Designing a minibinder against a haloarchaeal MYM-type domain

A tryptophan on a strand of the target is the most distinctive residue of this site, which it shares with a histidine, several arginines and some small hydrophobic side chains. The target is a MYM-type domain-containing protein from Haloferacaceae, possibly just one domain of it, and the binder has 94 residues. All structures and binding effects described here are computed, and none has been measured.

Target: MPLSEYTGQSPLGNEDATVVRVVPHRLWQPGQTRTEACTNCGEELVLSEEHLLVVLEERGTRTRRYFSEESCIRAWLGEEKQD

Starting binder: SKNRREIRIIVSFKANTIYVERNGKTYEVDASPEMREKAKELFERIKDDKDMSADEIAQKFLKIFADIVGAPVESIEWLDDPDNDTYEIIFYLQ

The binder's fourth strand runs alongside the target's, with Ile76, Trp78 and Asp80 making backbone hydrogen bonds to target Trp28, Arg26 and Pro24, respectively. The binder's second helix also meets Trp28, while its acidic side chains reach target Arg21 and Arg64. Each step mutates the running best, initially this starting design.

1. I57F/D83E is predicted to be harmful. In the second helix, Phe57 rests against target Arg26, which isoleucine only grazes. In a binder loop, Glu83 still hydrogen-bonds to target Ser4 but loses the bond that aspartate makes to its backbone. The longer acid may fit this helical spot less well, though the two mutations cannot be separated.

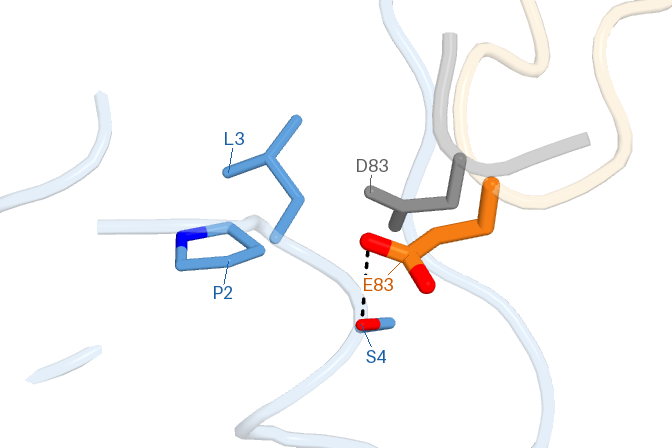
D83E beside target Pro2, Leu3 and Ser4, with the old side chain gray, the new one orange and target residues blue. Here and below, any dashes link polar atoms that lie close in one sampled model; the discussion ignores those that don't recur across predictions.

2. D55F/W78I scores far below the running best. Binder position 55 gives up its hydrogen bond to target Trp28, and the phenylalanine finds no steady partner. Ile78 keeps the strand pairing but loses tryptophan's broad contact with target Arg26 and Trp28, and binder Glu77 no longer lies against target His25. Backbone pairing apparently needs side-chain support.

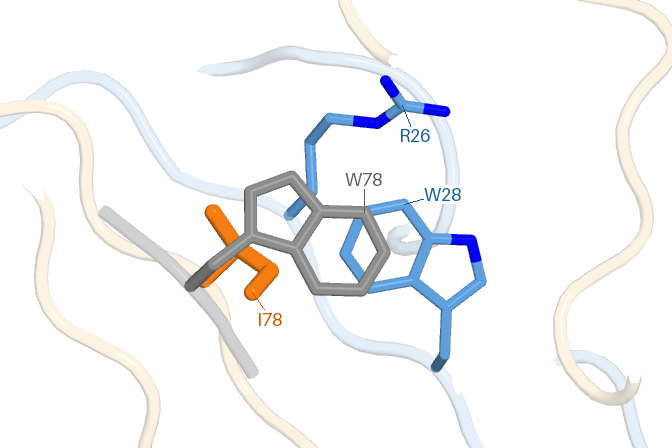
W78I with target Arg26 and Trp28.

3. E77I/Y92P is predicted to be severely damaging. The complex cannot be modelled with confidence, so only the old contacts offer clues. Binder Glu77 hydrogen-bonds to target His25 and forms a salt bridge with Arg64, and isoleucine can do neither. Tyr92 hardly reaches the target, but a proline there could disrupt the binder's fifth strand.

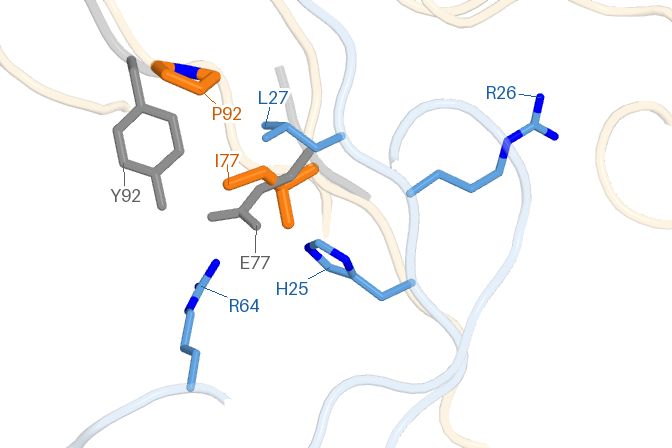
E77I/Y92P laid onto the earlier design's pose, with target His25, Arg26, Leu27 and Arg64.

4. With S75N/D81G, predicted affinity is much lower. Binder Asn75 touches target Gln29 as serine does. Gly81, however, forfeits the salt bridge to target Arg21, and binder Asp83 lets go of target Ser4. A new backbone hydrogen bond between binder Asp80 and Arg21 does not compensate. Glycine plausibly both removes a useful charge and loosens the following loop.

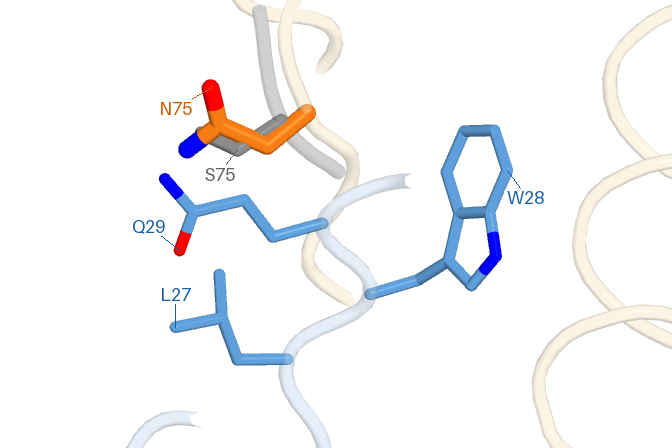
S75N with target Leu27, Trp28 and Gln29.

5. I76T/E88M is predicted to be very harmful, and no reliable binding arrangement emerges. Threonine puts a hydroxyl where binder Ile76 offers a hydrophobic surface to target Trp28. Methionine removes the fifth-strand charge that pairs with target Arg21. Either change could be responsible.

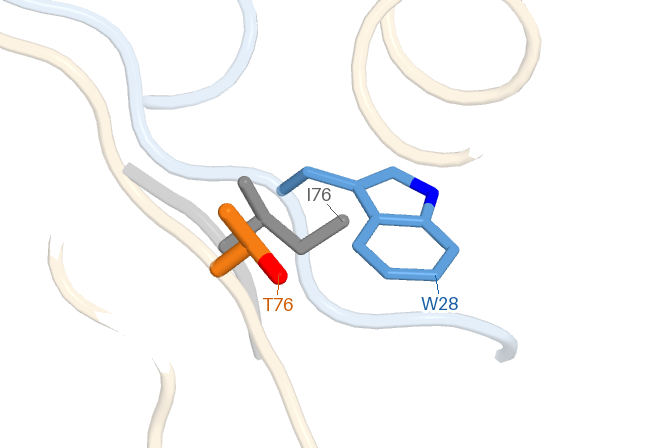
I76T with target Trp28.

6. M52N/D55S is predicted to be harmless, scoring about level with the running best, and is not kept. Binder loop residue 52 goes from brushing target Arg26 to making a backbone hydrogen bond with it. Ser55 trades aspartate's hydrogen bond to target Trp28 for simple contact. That bond therefore looks dispensable, at least in this combination.

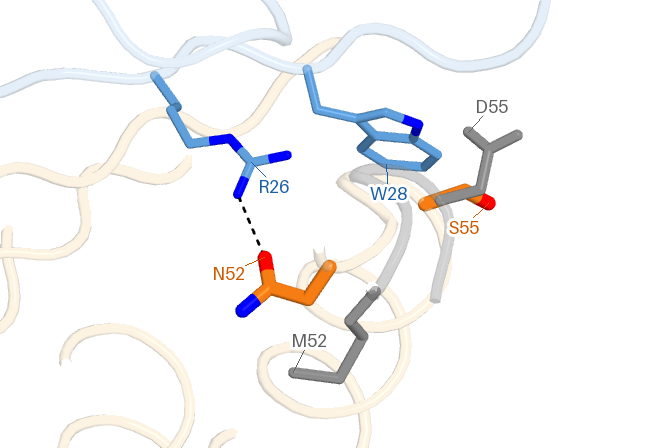
D55S and M52N with target Arg26 and Trp28.

7. I76V/L79I is predicted to be tolerated, with no clear gain to carry forward. Binder Val76 retains both the backbone pairing and the contact with target Trp28, which binder Asp55 now also leans against. Ile79 covers target Val23 and His25 as leucine does. These conservative swaps preserve the strand's hydrophobic character.

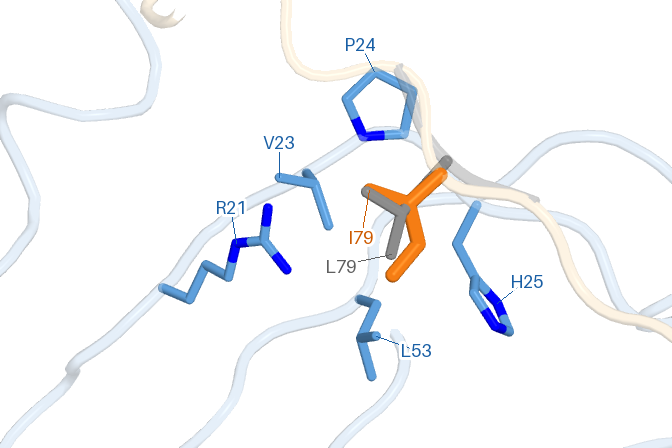
L79I with target Arg21, Val23, Pro24, His25 and Leu53.

8. S75D/L79A scores below the running best. Binder Asp75 adds a hydrogen bond to target Gln29, and Leu62 in the second helix reaches target Trp28. Ala79, though, touches target Val23 and falls short of His25. The lost coverage may outweigh an exposed hydrogen bond, for which water competes.

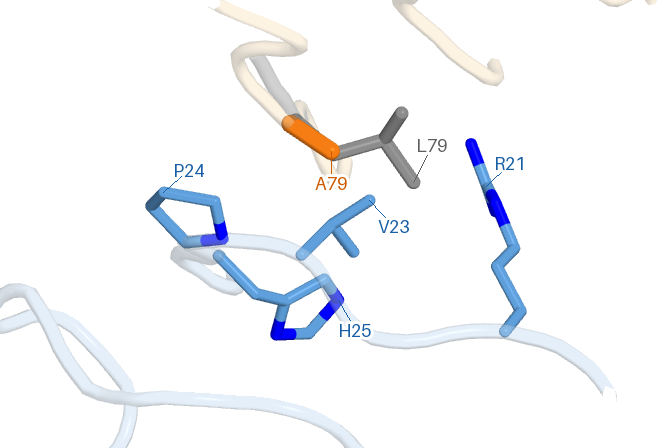
L79A with target Arg21, Val23, Pro24 and His25.

9. For I76V/L79W, predicted affinity is lower. Val76 behaves as in step 7, which points to the tryptophan. Binder Trp79 extends beyond target Val23 and His25 to Leu53, and binder Ala54 and Leu62 gain contact with target Trp28. But binder Asp80 loses its pairing with target Pro24, and Asp83 its bond to the backbone of target Ser4. The bulky indole seems to pry this end of the interface loose.

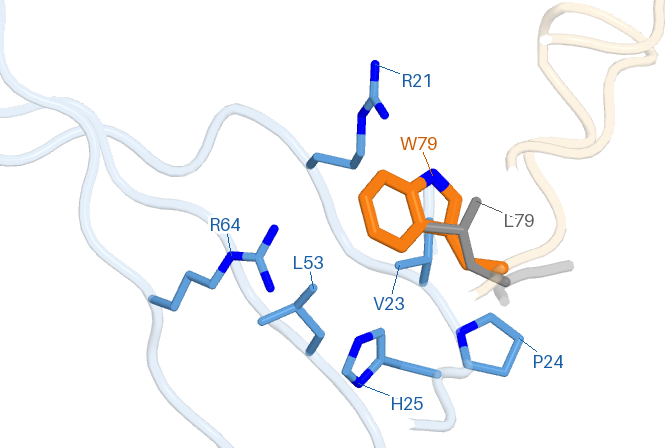
L79W with target Arg21, Val23, Pro24, His25, Leu53 and Arg64.

10. V73A/I76V is predicted to be damaging. Binder loop residue 73 only skims target Pro30 before and after, Val76 keeps its contacts, and binder Ala54 and Asp55 settle against target Trp28. The contacts do not explain the drop. Since Val76 is tolerated in step 7, suspicion falls on Ala73, perhaps through weaker packing within the binder.

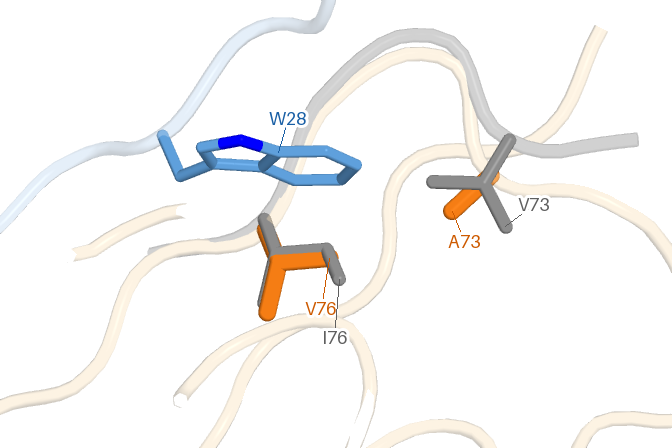
I76V and V73A with target Trp28.

11. Q59F/E77D scores well below the running best, by a large margin. Phe59 brings the second helix into fuller contact with target Trp28, and binder Tyr92 gains a hydrogen bond to target Arg64. Asp77 keeps its polar links to target His25 and Arg64 but no longer reaches Leu27, while binder Asp83 sits less closely on target Ser4. Glutamate's length may matter, although the new ring could also be at fault.

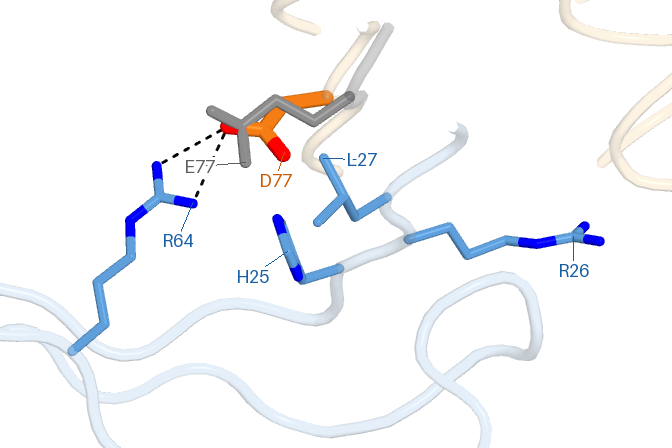
E77D with target His25, Arg26, Leu27 and Arg64.

12. S75A/I76V leaves predicted affinity essentially unchanged, and the starting design remains the running best. Binder Ala75 makes only glancing contact with target Leu27 through Pro30, whereas serine rests on Gln29. Val76 again holds its place, and binder Asp55 moves against target Trp28. The serine hydroxyl appears to contribute little.

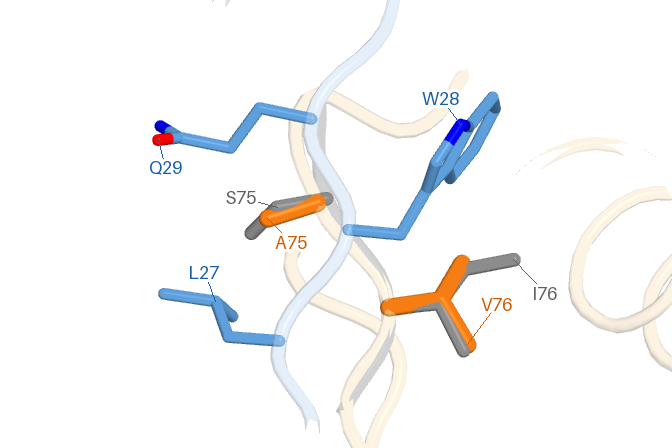
I76V and S75A with target Leu27, Trp28 and Gln29.

13. S12D/L79F is predicted to be helpful and becomes the running best. Position 12, in the binder's first strand, has no steady target contact as either residue. Phe79 lies over target Val23 and His25, while binder Met52 gains a backbone hydrogen bond to target Arg26 and Leu62 meets target Trp28. A phenyl ring may fill this patch better than leucine without the disturbance seen with tryptophan, but an indirect contribution from Asp12 remains possible.

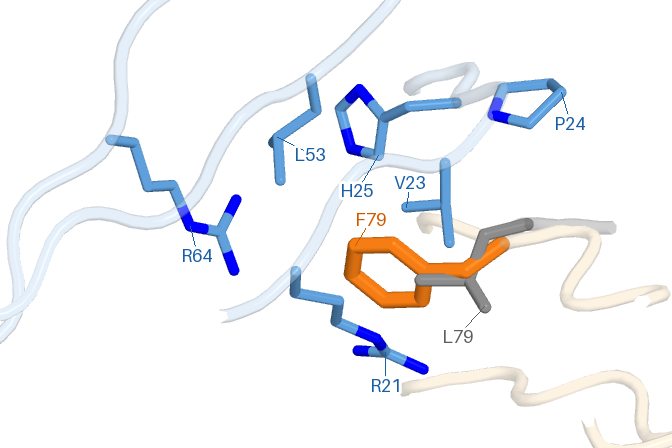
L79F with target Arg21, Val23, Pro24, His25, Leu53 and Arg64.

14. A58G/P82K is predicted to be advantageous and is carried forward on top of S12D/L79F. Binder Gly58 largely withdraws from target Trp28, and neighbouring Gln59 takes up contact with the ring. Loop residue 82 has no steady partner before or after. Binder Phe79 now touches target Arg21, while Asp80 and Asp81 ease off target Pro24 and Val23, respectively. The interface may be reseating slightly, but neither mutation can be credited alone.

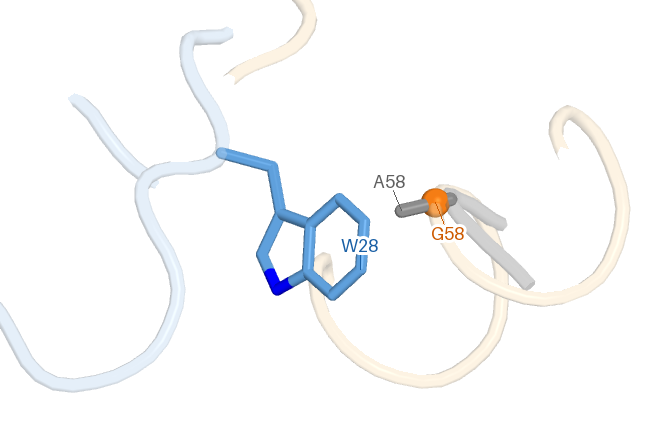
A58G with target Trp28.

15. With M52E/E77Q, predicted affinity falls far below that of the running best. Binder Gln77 still hydrogen-bonds to target His25 and Arg64 and touches Leu27, but a neutral amide cannot form the salt bridge. Glu52 loses methionine's backbone bond to target Arg26, and binder Phe79 slips off target Arg21. Together with steps 3 and 11, this suggests that position 77 needs both charge and reach, though it never changes alone.

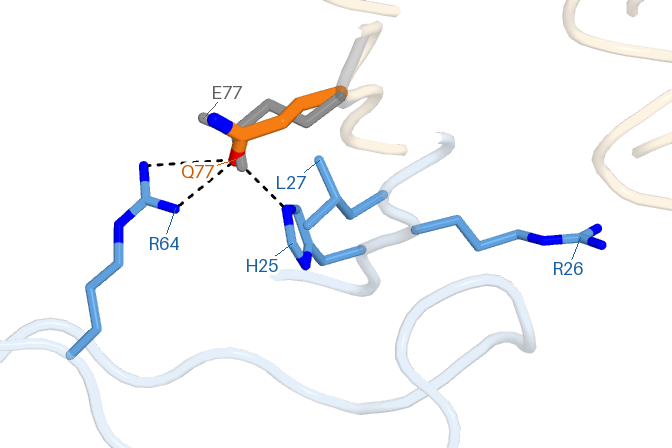
E77Q with target His25, Arg26, Leu27 and Arg64.

16. F79H/D83G is predicted to be strongly damaging. Binder His79 stays on target Val23 and His25 but loses the contacts phenylalanine now has with Arg21 and Leu53. Gly83 abandons target Pro2, Leu3 and Ser4 altogether. Binder Asp80 unpairs from target Pro24, and binder Arg8 sits near the like-charged target Arg21. A more polar ring and a missing loop anchor probably leave this end poorly held.

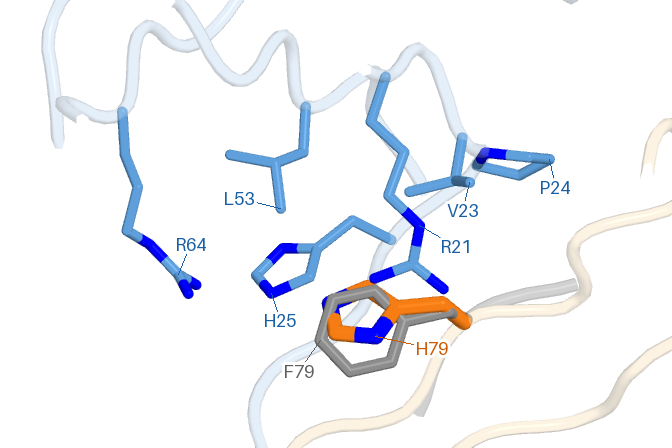
F79H with target Arg21, Val23, Pro24, His25, Leu53 and Arg64.

The best design overall is that of step 14, carrying S12D/A58G/L79F/P82K. It scores above the start, and its interface is modelled with confidence.

Final binder: SKNRREIRIIVDFKANTIYVERNGKTYEVDASPEMREKAKELFERIKDDKDMSADEIGQKFLKIFADIVGAPVESIEWFDDKDNDTYEIIFYLQ

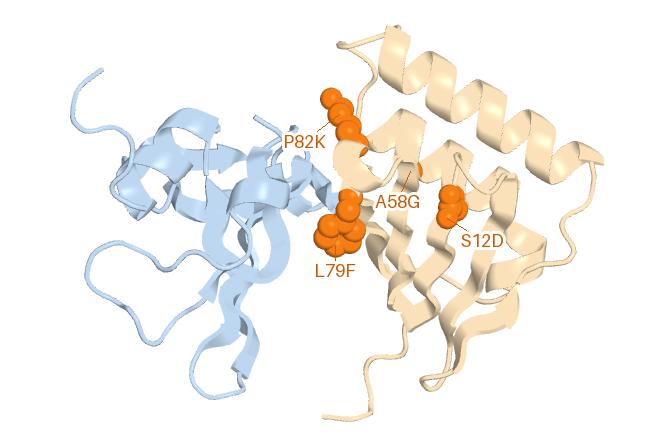
The whole final complex, with the target pale blue, the binder pale orange and side chains that differ from the start as orange spheres.

The predictions favor a binder strand that pairs with target Pro24, Arg26 and Trp28 and backs that pairing with well-sized side chains. They favor isoleucine or valine at binder position 76 against target Trp28, tryptophan at 78 across Arg26 and Trp28, and phenylalanine at 79 over Val23 and His25. The second helix adds cover for Trp28, with some latitude at position 55.

They also favor specific acids on the binder: Glu77 for target His25 and Arg64, Asp81 and Glu88 for target Arg21, and Asp83 for the backbone and side chain around target Ser4. Because mutations come in pairs, these assignments remain inferences. On this evidence, avoid neutralizing those acids, changing the length of Glu77 or Asp83, shrinking Trp78 or Val73, putting proline in the fifth strand, or making position 79 tiny, polar or as large as tryptophan. Extra contact is not predicted to pay when the strand pairing or loop anchor is lost along with it.